# Fitting a minibinder to a metal-sulfur cluster biosynthetic enzyme

A tryptophan in a loop near the C-terminus stands out on the target, a metal-sulfur cluster biosynthetic enzyme. It shares the site with a proline-rich loop and a helix bearing both polar and nonpolar side chains.

Target sequence: MITKEDVLKAIEDVKHPAIDLSLVELGIVKTVEVENNKVKIIFAFPFPNIPIADMLINSIKQPIIGLGAEYEDSIVMMTEEEKQRFLMLEQSAWKGM

Starting binder, 63 residues: GQESEASKEARMERLYREAMAKFLTLLKLAEGVGNADPALRRQIEREMRELARRYMAELRAIQ

Computed backbone of the complex, before any changes:
């Protein structure tokens, strides 16, 4: 039985390629739901149609599938508060690889 | 005249999307090079850092 804690441990250190923070810390991974062997991730983005979204999603999806989980996800837009926090974190931790 | 908050947000969104598109291109080039050409990989990484600096400067100019 896969737990929420197992999933969080698998993804909590997955970092953004351009920002020196994890996708969890940035709020891009918004919600982790685990029921039995099924994991659902809700991703949140500050703007629609972000070009690297698929890369970011795959960086979270692959570790979860590696646990043997059934995987699904969905995308929502960040709330205004979440967006402002994301932009602040982006500016403070931006790297460029 | 005076730029509205909605207009600033639209400029920020366009800037972010354009920067992320360029960043994705450079990331794919770096991945394609891998370890086969370390000098070329380092050049691509320098270009990503320059893009990052330019993006931050432009972002701050909007805000």
């Amino acid at each position: 039985m896969i737990t929420k804690e197992d999933v969080l441990k698998a993804i909590e250190d997955v970092k953004h390629p351009a920002i020196d923070l994890s996708l969890v810390e940035l709020g891009i991974v918004k919600t982790v739901e685990v029921e039995n062997n099924k994991v659902k991730i809700i991703f949140a983005f500050p703007f629609p149609n972000i070009p690297i979204a698929d890369m970011l999603i795959n960086s979270i999806k692959q570790p979860i599938i590696g646990l043997g989980a059934e995987y699904e996800d969905s995308i929502v837009m960040m709330t205004e508060e979440e967006k402002q926090r994301f932009l602040m974190l982006e500016q403070s931790a931006w790297k460029g690889m | 005249g005076q730029e509205s908050e909605a207009s600033k947000e639209a400029r920020m969104e366009r800037l972010y999307r354009e920067a992320m598109a360029k960043f994705l291109t450079l990331l794919k080039l770096a991945e394609g090079v891998g370890n086969a050409d370390p000098a070329l990989r380092r050049q691509i990484e320098r270009e990503m850092r320059e893009l990052a600096r330019r993006y931050m400067a432009e972002l701050r100019a909007i805000q």

All structures and binding effects described here are predicted by computation, not measured. Each mutant is built from, and compared with, the incumbent, the best design so far. Mutations are always in the binder, and the enzyme's residues are marked "target".

## 1. Glu9 to Gln, Met20 to Val, Phe23 to Met, Tyr55 to Trp

Problem: In helix 1, Glu9 forms a salt bridge with target Lys83 near target Glu80, Met20 touches target Pro51, Ile52 and Trp94, and Phe23 meets target Ala18 and Met97. In helix 2, Tyr55 hydrogen-bonds to target Glu90 and touches target Trp94. How do the four mutations fare together?

Solution: The mutant ranks worse, so the starting design stays. No reliable binding pose emerges, and no single mutation can be blamed.

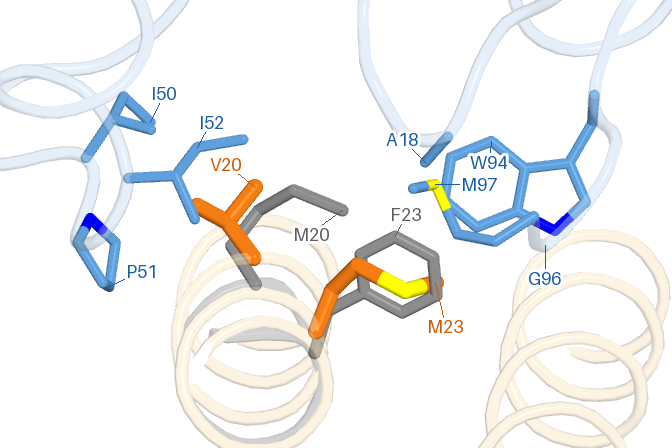
Met20 to Val and Phe23 to Met are laid onto the earlier pose, with old side chains gray, new ones orange and target residues, including Pro51, Trp94 and Met97, blue. Throughout, dashed lines are the polar contacts of just the one model drawn; a bond that most other predictions lack is treated as absent in the text.

## 2. Ala52 to Gly

Problem: Ala52 in helix 2 rests against target Trp94 and makes a backbone hydrogen bond to it. What does removing its methyl group do?

Solution: Predicted affinity increases greatly, and Gly52 is carried forward. Glycine only grazes target Trp94, so the contacts do not explain the gain. Perhaps the extra room helps this particular design settle against the target.

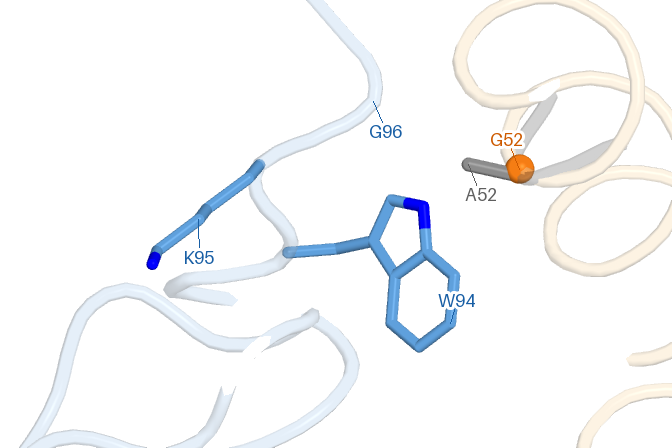
Ala52 to Gly is shown beside target Trp94, Lys95 and Gly96.

## 3. Met20 to Phe

Problem: Met20 in helix 1 lies against target Pro51, Ile52 and Trp94. How does an aromatic ring compare?

Solution: It is predicted to improve binding, and Phe20 joins the incumbent. The ring keeps those partners and adds target His16, Ala18 and Met97, probably filling this largely nonpolar patch more fully. Elsewhere, Gly52 gains a backbone hydrogen bond to target Trp94, while Arg17 loses its bond to target Asn49.

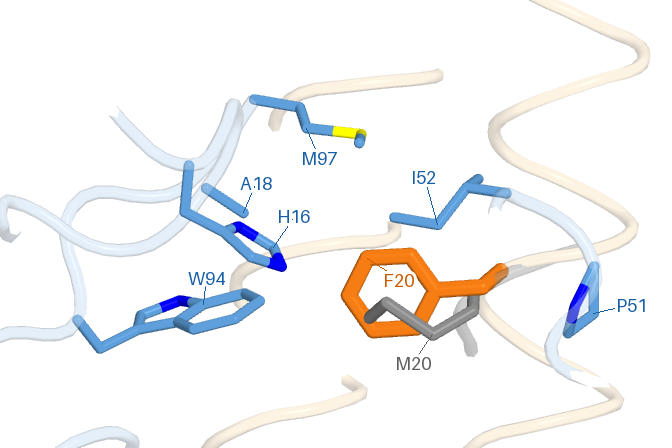
Met20 to Phe appears among target His16, Ala18, Pro51, Ile52, Trp94 and Met97.

## 4. Met56 to Phe

Problem: Met56 in helix 2 contacts target Glu90, Gln91 and Trp94. What happens with phenylalanine here?

Solution: The mutant ranks far worse and is dropped. Phe56 has the same partners, but contacts along helix 1 shift, with Met12 leaving target Leu87 and Phe20 leaving target His16. With these binder neighbours, the rigid ring may force a less favorable fit.

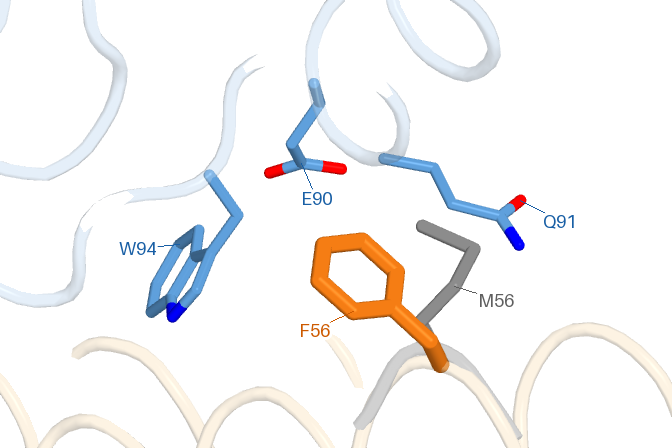
Met56 to Phe is shown near target Glu90, Gln91 and Trp94, with the old binder laid onto the new pose.

## 5. Glu13 to Tyr

Problem: Glu13 in helix 1 leans on target Phe47 and Pro48. How does tyrosine fare against them?

Solution: This mutation is expected to reduce affinity sharply, so Glu13 stays. Tyr13 touches the same pair, while Phe20 loses target Met97 and Arg17 loses its hydrogen bond to target Pro48. The bulk may displace the helix without reaching any new partner.

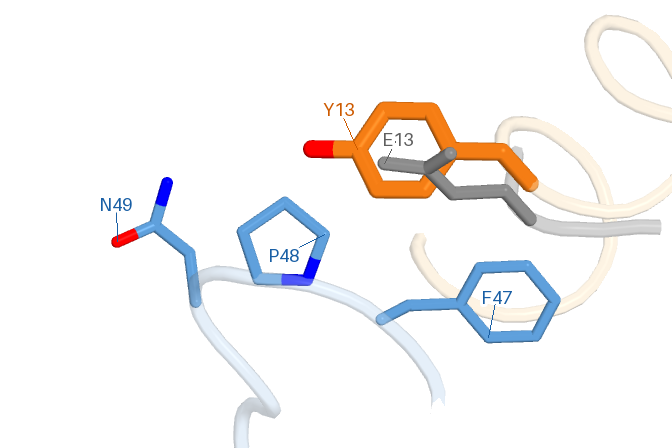
Glu13 to Tyr faces target Phe47, Pro48 and Asn49.

## 6. Met48 to Leu

Problem: Met48 in helix 2 only brushes target Met97. What does a branched side chain change?

Solution: The ranking is about the same, and Met48 remains. Leu48 sits more firmly against target Met97, but that contact, at the very end of the target chain, apparently adds little.

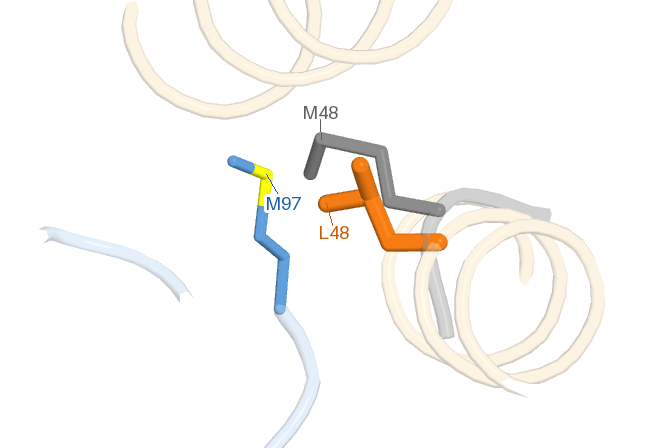
Met48 to Leu is drawn next to target Met97.

## 7. Tyr55 to Asn

Problem: Tyr55 lies against target Glu90 and Trp94 and hydrogen-bonds to the glutamate. What follows from a smaller polar residue?

Solution: Predicted affinity decreases steeply, and the incumbent holds. The mutant cannot be placed with confidence. Asparagine is probably too short to reach the carboxylate, and it offers no ring for packing.

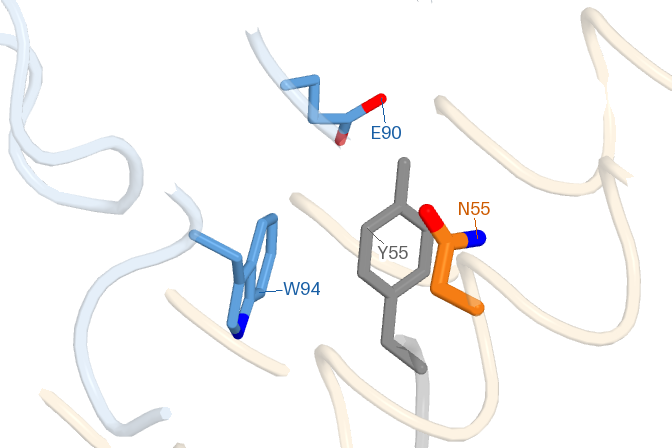
Tyr55 to Asn is shown with target Glu90 and Trp94.

## 8. Ala21 to Met, Phe23 to Leu, Leu24 to Glu, Gly52 to Trp

Problem: Ala21 touches target Pro51, Phe23 touches target Met97, and Leu24 skims target Pro51, Ile52 and Met55. The Gly52 backbone bonds to target Trp94. What is the combined effect?

Solution: The set is predicted to impair binding severely and is discarded. Its pose is uncertain. Crowding by binder Trp52 or a charge beside nonpolar residues could be responsible, but neither is tested alone.

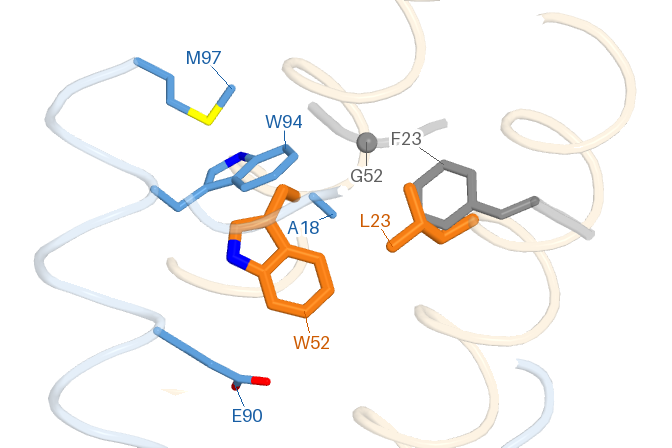
Gly52 to Trp and Phe23 to Leu appear with target Ala18, Glu90, Trp94 and Met97.

## 9. Phe20 to Met, Phe23 to Leu, Lys28 to Arg, Met56 to Phe

Problem: Phe20 covers the patch around target Pro51 and Trp94, Phe23 touches target Met97, and Lys28 in helix 1 has no stable partner. Met56 meets target Glu90, Gln91 and Trp94. Where does this combination rank?

Solution: It ranks better, and all four mutations are carried forward. Met20 contacts target Ile50, Pro51, Ile52 and Trp94, Leu23 meets target Ala18, and Arg28 remains unengaged. Phe56 adds target Met97, and Arg17 regains its bond to target Asn49.

Since Phe56 alone ranks far worse in mutant 4, its effect depends on its surroundings. Smaller residues at binder positions 20 and 23 may make room for it, though no one mutation can be credited.

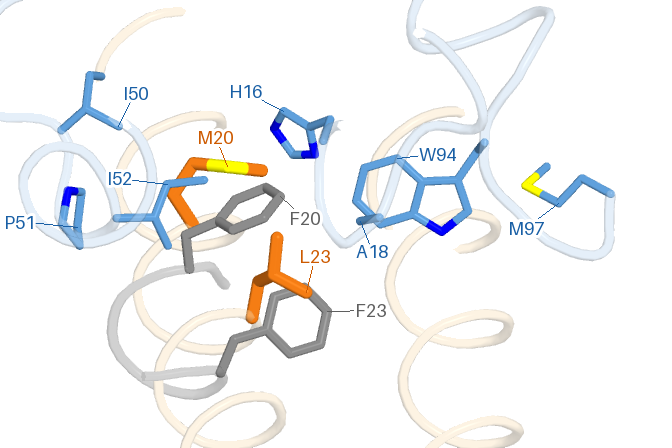
Phe20 to Met and Phe23 to Leu are shown among target Ala18, Ile50, Pro51, Ile52, Trp94 and Met97.

## 10. Leu24 to Gln

Problem: Leu24 in helix 1 now rests on target Pro51 and Ile52. How does an amide side chain compare?

Solution: Predicted affinity is essentially unchanged, so Leu24 stays. Gln24 keeps both contacts and hydrogen-bonds to the backbone of target Pro51. That bond may merely repay the cost of taking the amide out of water.

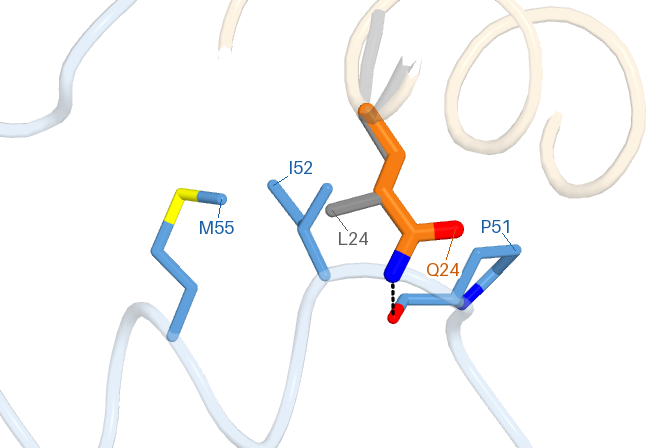
Leu24 to Gln sits by target Pro51, Ile52 and Met55.

## 11. Tyr16 to Lys

Problem: Tyr16 in helix 1 nestles among target Pro46, Phe47, Ile50 and Phe86. What does lysine do there?

Solution: It is expected to reduce affinity greatly and is not kept. Of those partners, Lys16 retains only target Phe47. A slender, charged chain probably cannot replace a broad ring in this hydrophobic pocket.

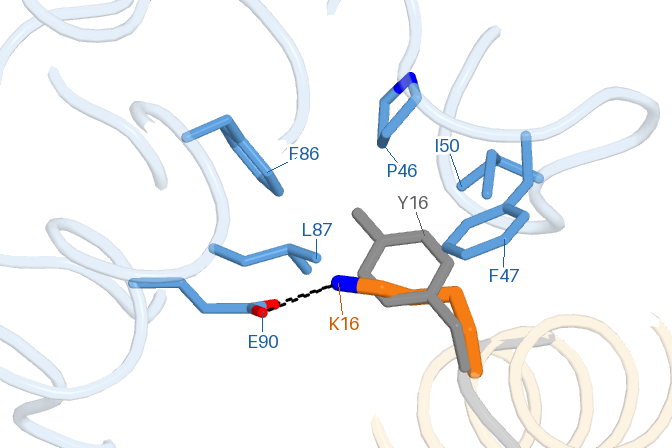
Tyr16 to Lys is shown with target Pro46, Phe47, Ile50 and Phe86.

## 12. Arg60 to Lys

Problem: Arg60 in helix 2 makes glancing contact with target Gln91. Does the choice of positive residue matter?

Solution: The mutant ranks about level with the incumbent, which stays. Lys60 has no lasting target contact, suggesting that this position is peripheral.

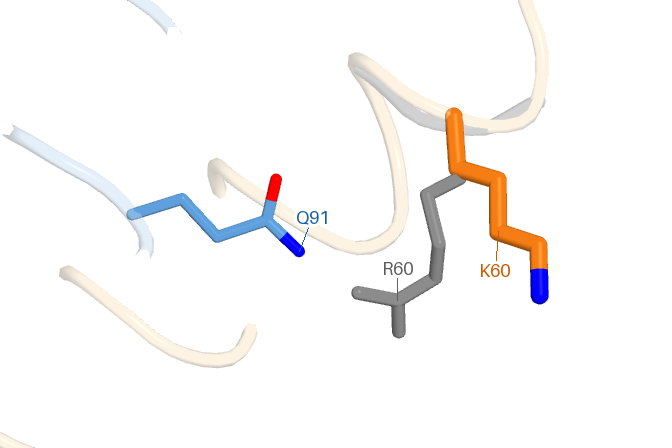
Arg60 to Lys is drawn near target Gln91.

## 13. Ala21 to Gly

Problem: Ala21 in helix 1 sits against target Pro51. What comes of trimming it to glycine?

Solution: Predicted binding hardly changes, and Ala21 is retained. Gly21 scarcely reaches target Pro51, and Arg17 also loses contact with that proline. Neither contact seems essential.

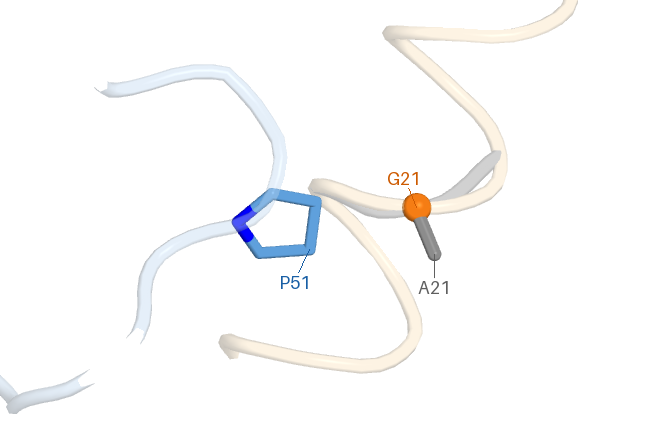
Ala21 to Gly appears opposite target Pro51.

## 14. Gly52 to Ala

Problem: Gly52 now lightly touches target Trp94 and Met97. What happens when the methyl group returns?

Solution: The ranking stays about the same, so Gly52 remains. Ala52 presses against both residues, while hydrogen bonds from Met48 to target Trp94 and from Arg17 to target Pro48 disappear. Glycine's large advantage in mutant 2 apparently depends on the surrounding residues, which have since changed.

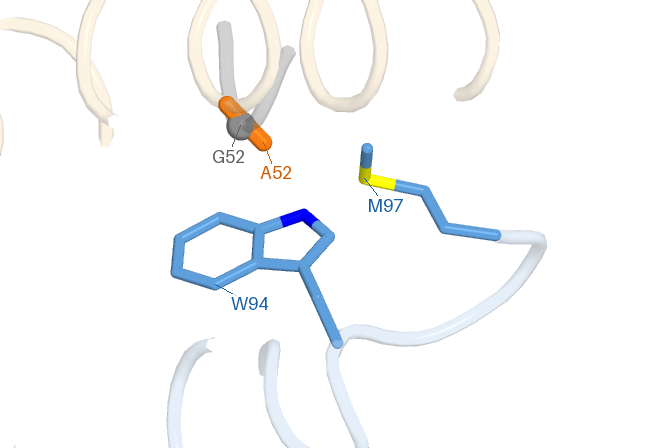
Gly52 to Ala is shown beside target Trp94 and Met97.

## 15. Ala30 to Lys, Gly52 to Lys, Arg53 to Glu, Phe56 to Met

Problem: Ala30 in helix 1 has no regular target partner. In helix 2, Gly52 grazes target Trp94 and Met97, Arg53 touches target Met97, and Phe56 covers target Glu90, Gln91, Trp94 and Met97. How does this set fare?

Solution: Predicted affinity decreases sharply, leaving the incumbent in place. Lys30 stays unengaged, Lys52 reaches target Ala18 and Trp94, and Glu53 brushes that tryptophan. Binder positions 52, 53 and 56 all lose target Met97, and Met20 loses target Trp94. Disturbed packing around the tryptophan is plausible, but the mutations' effects cannot be separated.

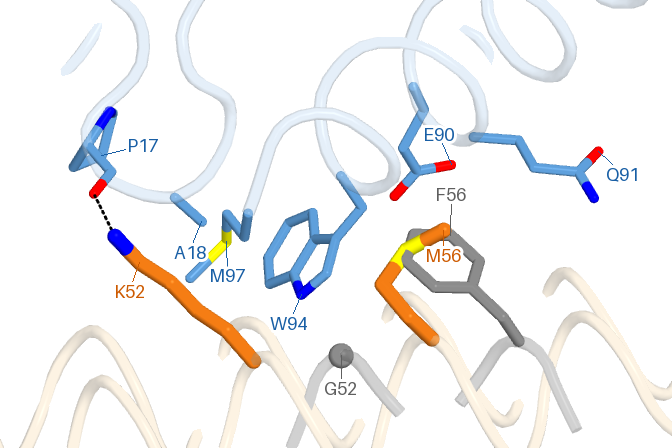
Phe56 to Met and Gly52 to Lys appear with target Ala18, Glu90, Gln91, Trp94 and Met97.

## 16. Tyr16 to Trp

Problem: Tyr16 occupies the pocket of target Pro46, Phe47, Ile50 and Phe86. How does a larger ring system compare?

Solution: Tryptophan is predicted to impair binding, so Tyr16 stays. Trp16 keeps these partners and adds a hydrogen bond to target Glu90, but Met20 loses target Ile50. The extra bulk may cost more in nearby packing than the bond returns.

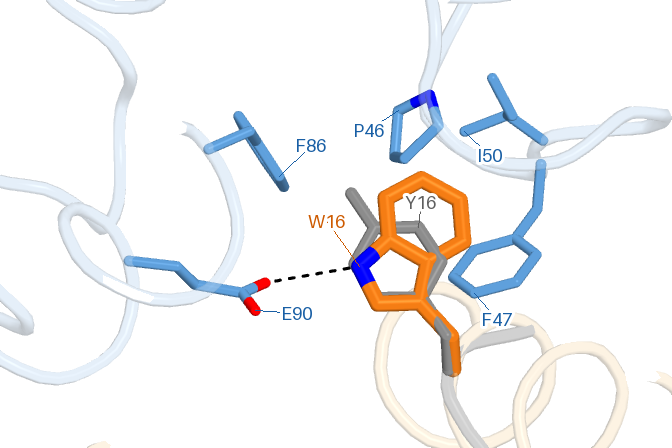
Tyr16 to Trp is shown among target Pro46, Phe47, Ile50, Phe86 and Glu90.

## 17. Glu13 to Asp

Problem: Glu13 still lies against target Phe47 and Pro48. What does shortening it by one carbon do?

Solution: No real change in affinity is expected, and Glu13 is kept. Asp13 holds both contacts. Arg17 loses its hydrogen bonds to the backbone of target Pro48 and Asn49, which suggests that they are not decisive.

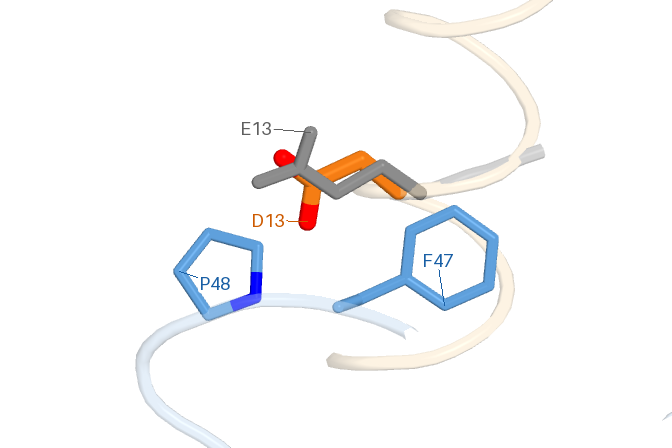
Glu13 to Asp faces target Phe47 and Pro48.

## What the target wants from a binder

The best design is mutant 9, which ranks far better than the start and has a confidently predicted interface. Its net mutations are Phe23 to Leu, Lys28 to Arg, Ala52 to Gly and Met56 to Phe.

Final sequence: GQESEASKEARMERLYREAMAKLLTLLRLAEGVGNADPALRRQIEREMRELGRRYFAELRAIQ

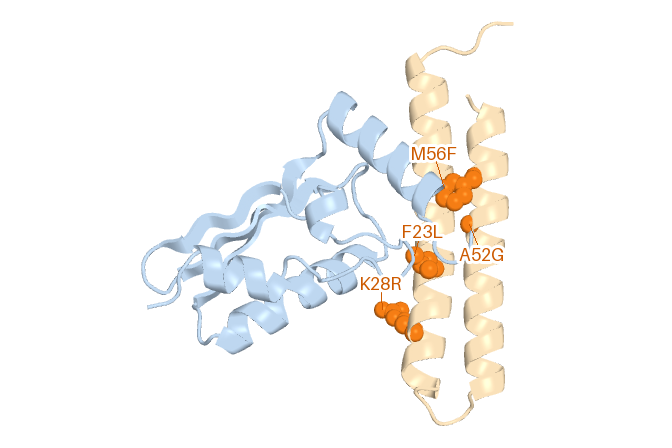
The final complex has the target in pale blue and the binder in pale orange, with side chains that differ from the start as orange spheres.

The predictions favor two binder tyrosines as anchors. Tyr16 fills the hydrophobic pocket at target Phe47 and Phe86, outranking both lysine and tryptophan. Tyr55 offers target Glu90 a ring and a hydroxyl, which asparagine seems unable to replace.

Around target Trp94, they favor nonpolar side chains whose sizes are chosen together: Phe20 and Phe23 with Met56, or, ranking better, Met20 and Leu23 with Phe56 in the design that also carries Arg28. Binder position 52 is best kept small, with alanine matching glycine only in the later setting. Tryptophan and lysine there appear only in combinations that rank far worse.

At binder position 13, either acidic residue is favored over tyrosine, while the single mutations at 21, 24, 48 and 60 make little predicted difference. Above all, the predictions argue against replacing either tyrosine anchor with a smaller polar residue, or adding bulk near target Trp94 without considering its binder neighbours.